# A nanobody against ribosomal protein bS6

The starting design is a nanobody set against a helix and neighboring strands of bS6, a protein of the bacterial small ribosomal subunit.

Target sequence: MIRKYEACILIDPGLDHSELEEEINNILEILKSSGTNVVHHELWGRRTLMYPIKKKNEGYYYLFHFETTPDTLKKINDGLKHREKVLRTLILNIKEFPEFTKNGESESQ

Starting binder: EVQLQASGGGLVQAGGSLRLSCAASRSLSGMLWSGWYRQAPGKQRELVASILSSGTATYPDSVKGRFAISRDNAENTVYLQMNSLKPEDTAVYYCNTADESGGRFWGQGTQVTVSS

Computed backbone of the complex, before any changes:
């Protein structure tokens, strides 16, 4: 059965711009190669952690919304665990995807 | 701050094609992520295409094989080529871009209407 998931992925803060993009591409390939329907992804930015994870006090938070089966999700999670630069993954089964903005206005102000 | 101007919408018959353009007010080279969303009346806004600065594109199953996103850094423009359009593709289409700090910028929408 196809289910909806939200994955919040914490990425090594030591990556420069090109390394960060490469790691995001690697994560996307794990999702895409499994036949997963990726419906949204975005970088939330670099954040300070409440407690260290793998001896890091910060990380890049990246959000994915996707649809897949529970069996495929297990394969995705296993693939993410092998990524050295992925510090943590939190994947939640959700009822419906949240809206991205309520009014569509720019954040430029 | 980045201002985005989306254009290229219109009325087209089912099976037809349209090309949407999203012009940015400054260089896209600093933008990690660019994409197109659509919103039909009474529905949530949904992603229909994204492209990273590397050129890696991602599509949901609903449009995969029919839509193609591209980006032209020299023109500071992101394009969405829409082929084999269906009435279900009728929506207001919005472009969006994001930098690596998590700042997101939205364009005004352009209406796409696909008649059967």
């Amino acid at each position: 059965m196809i289910r909806k998931y939200e994955a919040c992925i914490l990425i090594d803060p030591g990556l420069d711009h090109s390394e960060l993009e490469e790691e995001i591409n690697n994560i996307l390939e794990i999702l895409k190669s499994s036949g997963t329907n990726v419906v949204h992804h975005e970088l939330w930015g670099r954040r300070t952690l409440m407690y260290p994870i793998k001896k890091k006090n910060e990380g890049y938070y990246y959000l994915f919304h996707f649809e897949t089966t529970p069996d495929t999700l297990k394969k995705i999670n296993d693939g993410l665990k092998h990524r050295e630069k992925v510090l943590r993954t939190l994947i939640l089964n959700i009822k419906e995807f949240p809206e991205f903005t309520k009014n569509g206005e720019s954040e430029s102000q | 701050e980045v201002q985005l101007q989306a254009s290229g919408g219109g009325l087209v018959q089912a099976g037809g094609s349209l090309r949407l353009s999203c012009a940015a007010s400054r260089s896209l080279s600093g933008m990690l992520w660019s994409g197109w969303y659509r919103q039909a009346p009474g529905k949530q806004r949904e992603l229909v295409a994204s492209i990273l600065s590397s050129g890696t594109a991602t599509y949901p199953d609903s449009v995969k094989g029919r839509f193609a996103i591209s980006r032209d850094n020299a023109e500071n423009t992101v394009y969405l080529q829409m082929n084999s359009l269906k009435p279900e593709d009728t929506a207001v289409y919005y472009c969006n871009t994001a930098d690596e700090s998590g700042g997101r910028f939205w364009g005004q929408g352009t209406q796409v209407t696909v008649s059967s």

Numbering runs sequentially along each chain, without an antibody scheme. Nothing here has been assayed: all structures and effects on binding are model predictions.

The binder's CDR2 loop follows the helix from target Glu21 to Lys32. In CDR1, Leu32 rests on target Glu21 and Leu43, while Trp33 hydrogen-bonds to the backbone of target His41. CDR3 reaches target His17 and Glu42, and the framework meets the strands and a loop around target Glu99. Substituted residues always belong to the binder.

## The three loops and their neighbors

The predicted effect of tryptophan in place of Ala57 and phenylalanine in place of Ser101 is negative. Ala57 bonds through its backbone to target Lys32, and Ser101 only grazes target Trp44 and Gly45. The mutant has no reliable pose, so whether either ring crowds the site is unknown.

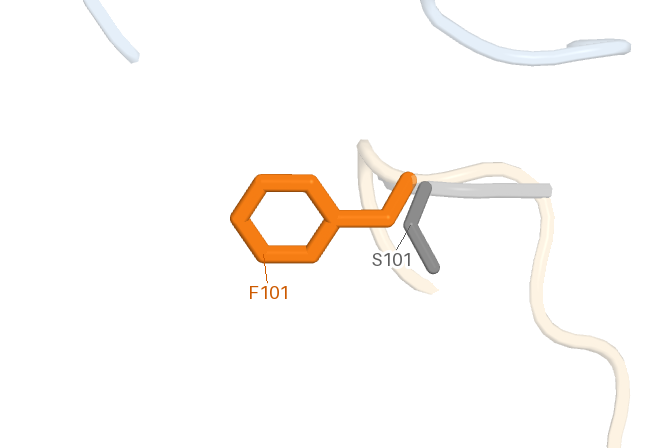
Phenylalanine in place of Ser101, with no target residue near enough to draw; close-ups show old side chains gray, new ones orange and target residues blue. Throughout, dashed lines are the polar contacts of just the one model drawn; the discussion ignores those that don't recur across predictions.

Bearing tyrosine in place of Leu32 and aspartate in place of Gly102, the binder is predicted to bind far less strongly. No dependable complex emerges. Tyrosine may bring an unwelcome hydroxyl toward target Leu43, or CDR3 may need glycine's flexibility.

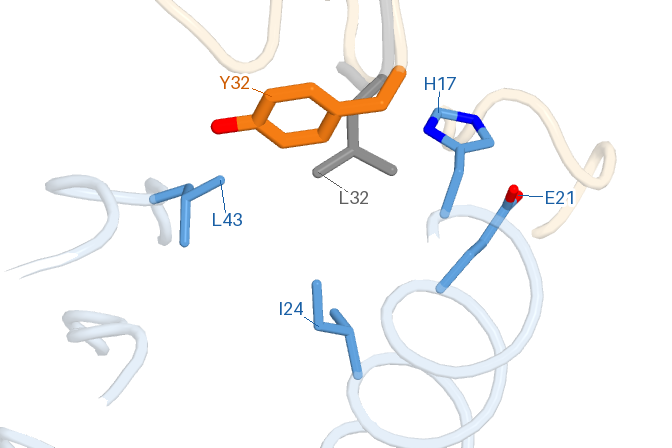
Tyrosine in place of Leu32, overlaid on the earlier pose, with target His17, Glu21, Ile24 and Leu43.

With histidine in place of both Ser54 and Gly103, predicted binding is essentially unaltered. His54 keeps the backbone bond to target Glu21 and trades serine's side-chain bond for one to target Ser18, apparently an even exchange. Position 103 makes no lasting contact either way. Neither substitution is kept.

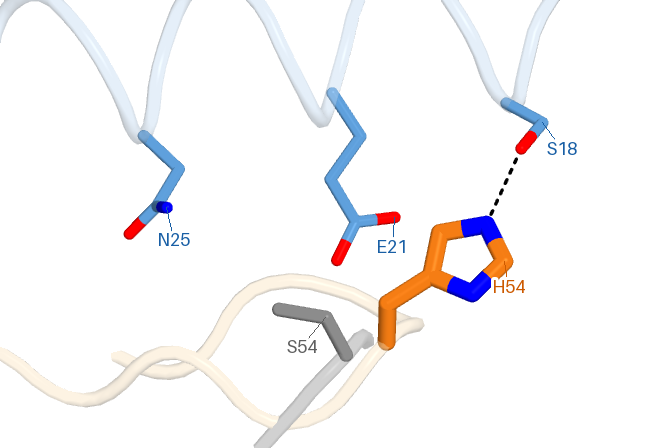
Histidine in place of Ser54, with target Ser18, Glu21 and Asn25.

The computed effect of histidine in place of Thr56 and aspartate in place of Arg104 is strongly negative. Thr56 hydrogen-bonds to target Asn25, and Arg104 forms a salt bridge with target Glu42. The mutant's placement is uncertain, but facing one acid with another plausibly causes repulsion.

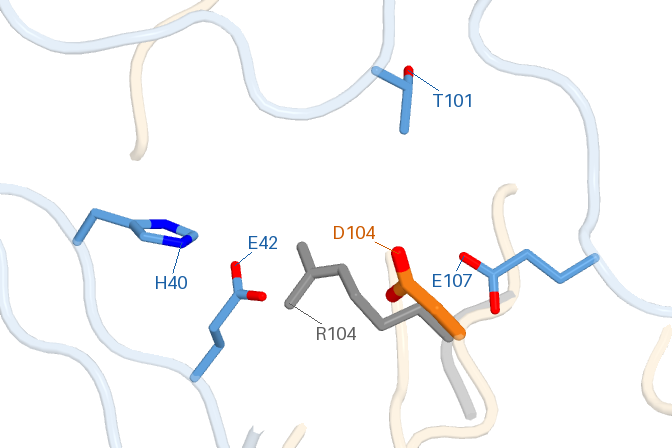
Aspartate in place of Arg104, overlaid on the earlier pose, with target His40, Glu42, Thr101 and Glu107.

## The patch around target Leu20 and Leu43

Bearing phenylalanine in place of Leu32 and lysine in place of Arg104, the binder is predicted to bind more strongly. Phe32 retains leucine's contacts and adds target His17, Leu20 and Tyr62, while Lys104 preserves the salt bridge. Elsewhere, binder Thr58 gains a hydrogen bond to target Lys32. Fuller coverage of a largely hydrophobic patch may help, though neither substitution is tested alone. This becomes the best design so far.

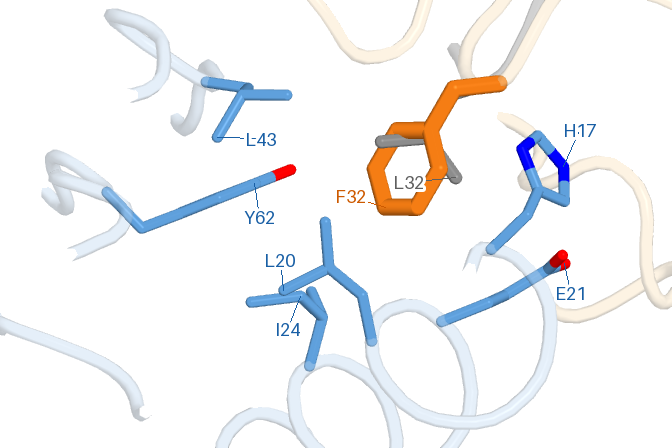
Phenylalanine in place of Leu32, with target His17, Leu20, Glu21, Ile24, Leu43 and Tyr62.

With tryptophan in place of Phe32 and threonine in place of Gly102, modelled binding is sharply reduced. The model cannot settle on a pose. Tryptophan may overfill the patch, or threonine may stiffen the loop where it passes target Leu43 to Gly45.

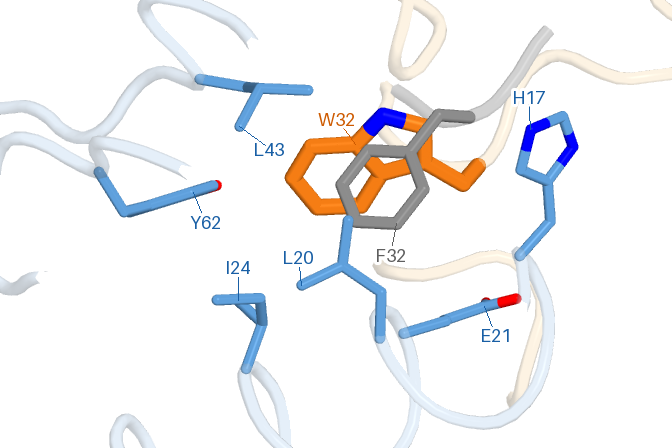
Tryptophan in place of Phe32, with target His17, Leu20, Glu21, Leu43 and Tyr62.

The expected effect of phenylalanine in place of Leu52 and isoleucine in place of Thr56 is roughly neutral. Phe52 extends leucine's packing to target Leu28 and His41, but Ile56 lacks the hydroxyl that bonded to target Asn25. Binder Trp33 and Ala57 also lose hydrogen bonds, while Thr58 gains one. The changes seem to cancel, and the pair is dropped.

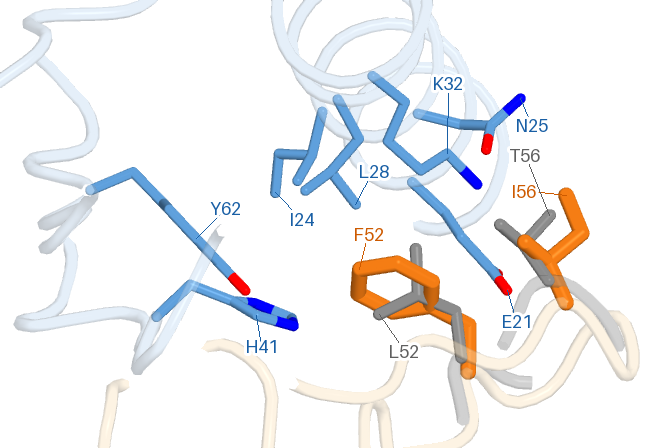
Phenylalanine in place of Leu52 and isoleucine in place of Thr56, with target Ile24, Asn25, Leu28 and His41.

## Around target Glu21

Bearing glutamate in place of both Phe32 and Ser50, and isoleucine in place of Ser53, the binder is predicted to bind much less strongly. Its position becomes unclear. The substitutions put charge on the hydrophobic patch and remove hydroxyls that bond to target His41, His17 and Glu21; any could be costly.

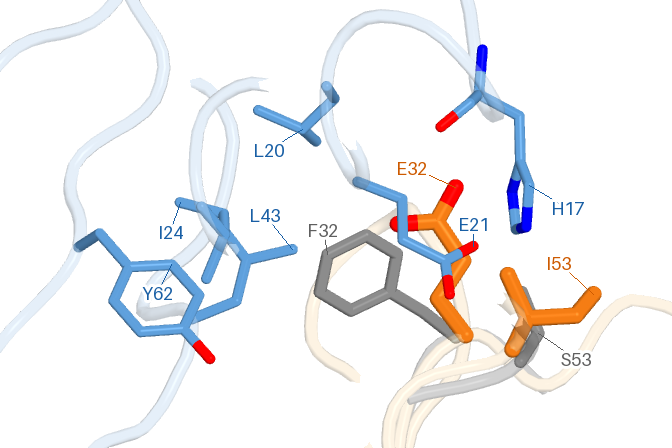
Glutamate in place of Phe32 and isoleucine in place of Ser53, overlaid on the earlier pose, with target His17, Leu20, Glu21 and Leu43.

With tyrosine in place of Phe32 and aspartate in place of Ser54, predicted binding falls steeply. No trustworthy pose remains. Ser54 hydrogen-bonds to target Glu21, which would probably repel aspartate, and tyrosine again has uncertain blame.

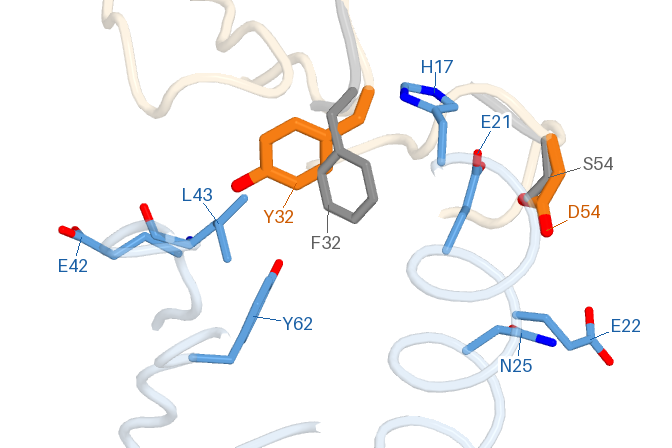
Tyrosine in place of Phe32 and aspartate in place of Ser54, overlaid on the earlier pose, with target Glu21, Glu22, Leu43 and Tyr62.

The predicted effect of glycine in place of Ser54 and isoleucine in place of Glu100 is positive. Gly54 keeps only the backbone bond to target Glu21. Glu100 was by now scarcely engaged, whereas Ile100 packs against target His17, Leu20 and Leu43. Nonpolar packing plausibly outweighs the losses, which include framework contacts with target Lys102. Both substitutions enter the best design so far.

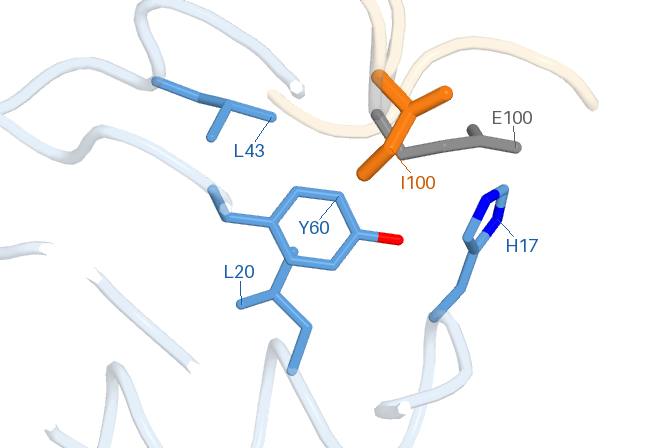
Isoleucine in place of Glu100, with target His17, Leu20, Leu43 and Tyr60.

Bearing serine in place of Gly54 and aspartate in place of Gly102, the binder is expected to bind far less strongly. It cannot be placed with confidence. Serine was accommodated earlier, so suspicion falls on Asp102, where glycine just brushes target Leu43 and Trp44.

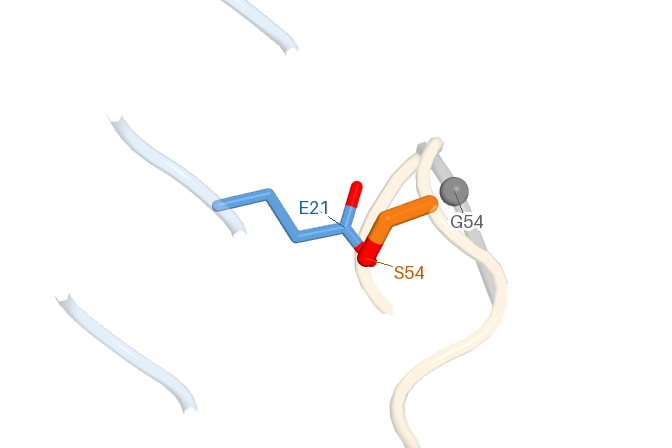
Serine in place of Gly54, overlaid on the earlier pose, with target Glu21.

With glutamate in place of both Phe32 and Lys104, computed binding is greatly reduced. Although the pose is unresolved, the earlier contacts suggest repulsion at both sites: Phe32 lies against target Glu21, and Lys104 pairs with target Glu42.

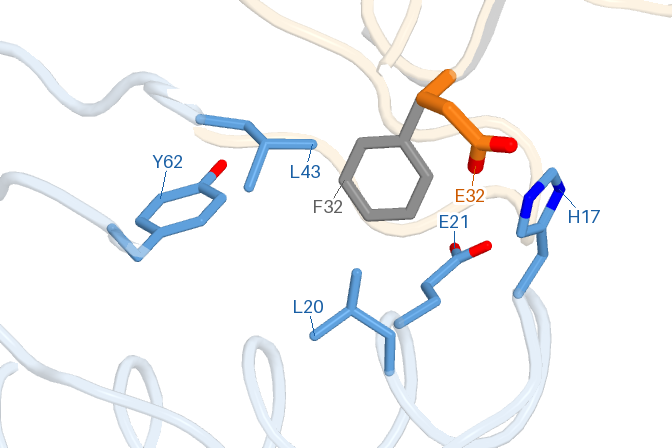
Glutamate in place of Phe32, overlaid on the earlier pose, with target Leu20, Glu21, Leu43 and Tyr62.

The modelled effect of arginine in place of Phe32, threonine in place of Trp33 and asparagine in place of Ser53 is strongly negative. No convincing arrangement appears. Arginine could in principle pair with target Glu21, but both aromatic rings are gone, and serine's bond to that glutamate may be disturbed.

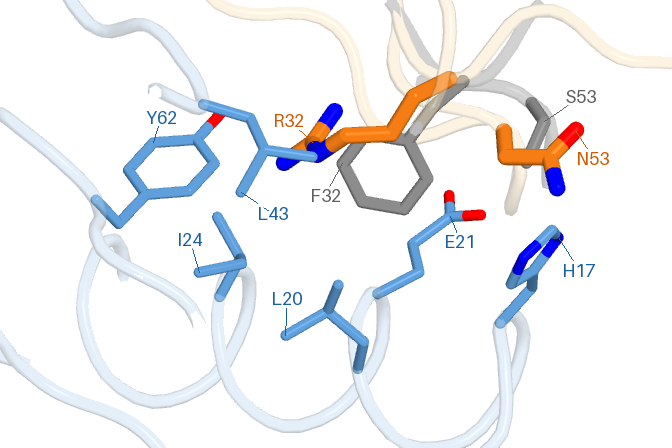
Arginine in place of Phe32 and asparagine in place of Ser53, overlaid on the earlier pose, with target Leu20, Glu21, Leu43 and Tyr62.

## The turns of CDR2 and CDR3

Bearing leucine in place of Gly55 and glutamate in place of Ser101, the binder is predicted to bind much less strongly. The complex is poorly defined. Both original residues hardly meet the target, so contacts do not explain the loss; loop shape might.

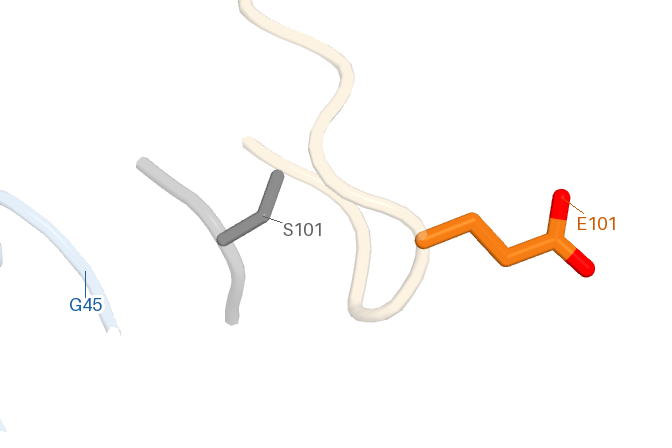
Glutamate in place of Ser101, overlaid on the earlier pose, with target Gly45.

With aspartate in place of Gly54 and glutamate in place of Gly102, predicted binding drops heavily. Again no firm pose results. Position 54 has accepted serine, histidine and glycine, so a charge clash with target Glu21 is likelier than a size problem. Losing Gly102 may also contribute.

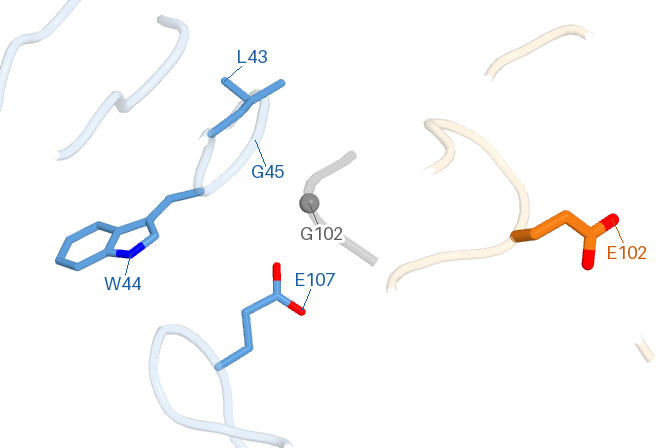
Glutamate in place of Gly102, overlaid on the earlier pose, with target Leu43, Trp44, Gly45 and Glu107.

## Between helix and strands

The predicted effect of alanine in place of Phe32, threonine in place of Ala57 and asparagine in place of Thr58 is positive. Ala32 gives up most of the ring's packing. Thr57 restores the backbone bond to target Lys32, which had faded. Thr58 packed on target Val38 and His41; Asn58 packs on target Leu28 and Val38 and bonds to the latter's backbone. Binder Leu52 and Thr56 also form new contacts with target Asn25. CDR2 may be seating more closely, though credit cannot be divided. All three join the best design so far.

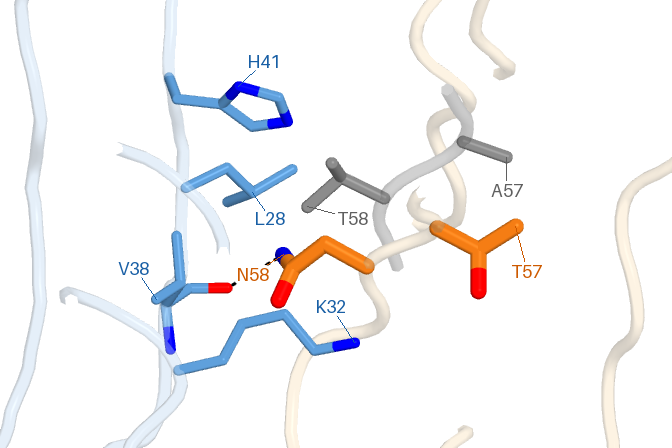
Asparagine in place of Thr58 and threonine in place of Ala57, with target Leu28, Lys32, Val38 and His41.

Bearing glutamine in place of Asn58, phenylalanine in place of Tyr59 and isoleucine in place of Lys104, the binder is expected to bind far less strongly. Its orientation is undetermined. Tyr59 contributes little contact, but the longer glutamine may miss the backbone of target Val38, and isoleucine cannot form the salt bridge.

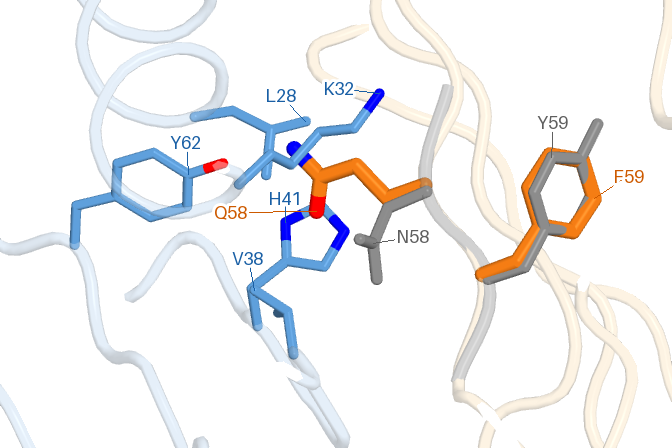
Glutamine in place of Asn58 and phenylalanine in place of Tyr59, overlaid on the earlier pose, with target Leu28, Lys32, Val38 and His41.

With glycine in place of Asp99 and arginine in place of Ile100, modelled binding is much reduced. No pose is credible. Arginine may fit poorly where isoleucine packs on target His17, Leu20 and Glu21, while Asp99, almost clear of the target, may support the loop.

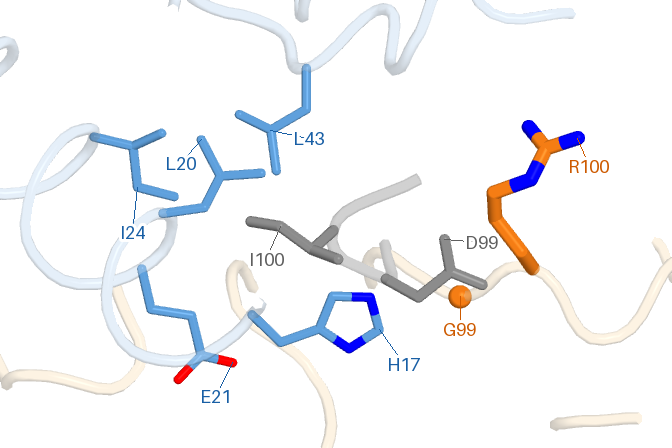
Arginine in place of Ile100 and glycine in place of Asp99, overlaid on the earlier pose, with target His17, Leu20, Glu21 and Leu43.

The computed effect of phenylalanine in place of Ala32, histidine in place of Leu52 and isoleucine in place of Ser101 is strongly negative. The mutant finds no clear seat. Phenylalanine fitted earlier, though it may no longer. Histidine brings polarity where leucine meets target Ile24 and Leu28, and Ile101 could distort CDR3.

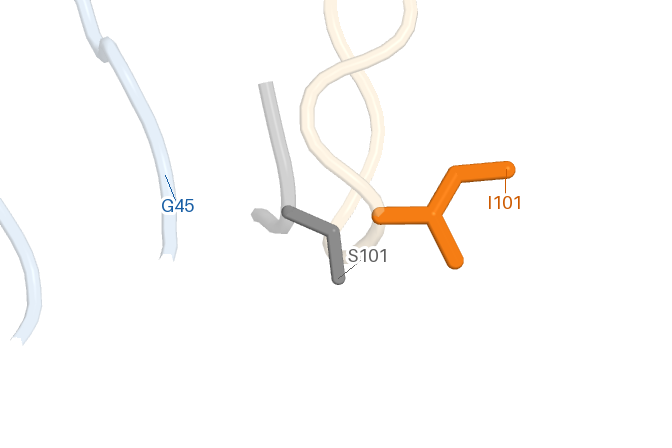
Isoleucine in place of Ser101, overlaid on the earlier pose, with target Gly45.

## What the target asks of a binder

The best design overall carries Ala32, Gly54, Thr57, Asn58, Ile100 and Lys104. Its interface is confidently modelled, and its predicted binding is far better than the starting design's.

Final binder: EVQLQASGGGLVQAGGSLRLSCAASRSLSGMAWSGWYRQAPGKQRELVASILSGGTTNYPDSVKGRFAISRDNAENTVYLQMNSLKPEDTAVYYCNTADISGGKFWGQGTQVTVSS

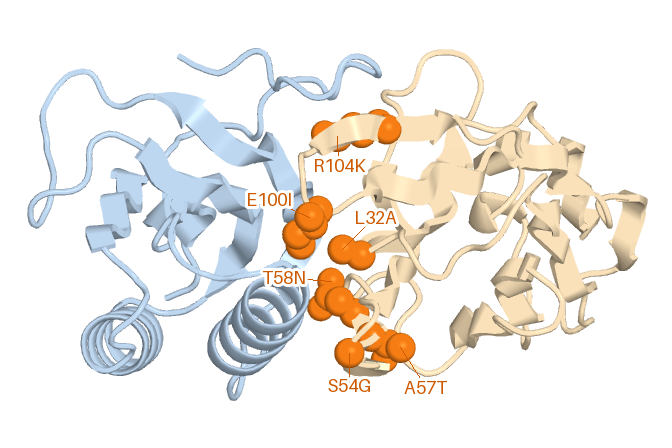
The final complex, target pale blue and binder pale orange, with side chains that differ from the start as orange spheres.

The predictions favor nonpolar side chains at binder position 52, against target Ile24 and Leu28, and at 100, against target His17 and Leu20. They favor compact polar residues along CDR2: Ser50 bonding to target His41, Thr56 to target Asn25 and Glu29, and Asn58 to the backbone of target Val38. Binder Trp33 stays on target His41, and position 104 suits a positive charge facing target Glu42. Position 32 accepts leucine, phenylalanine or alanine, depending on its surroundings.

The predictions disfavor acids at binder positions 54 and 104, charged residues, tyrosine or tryptophan at 32, and replacement of Ser101 or Gly102 despite their faint contacts. Because every mutant combines substitutions, these preferences remain inferences.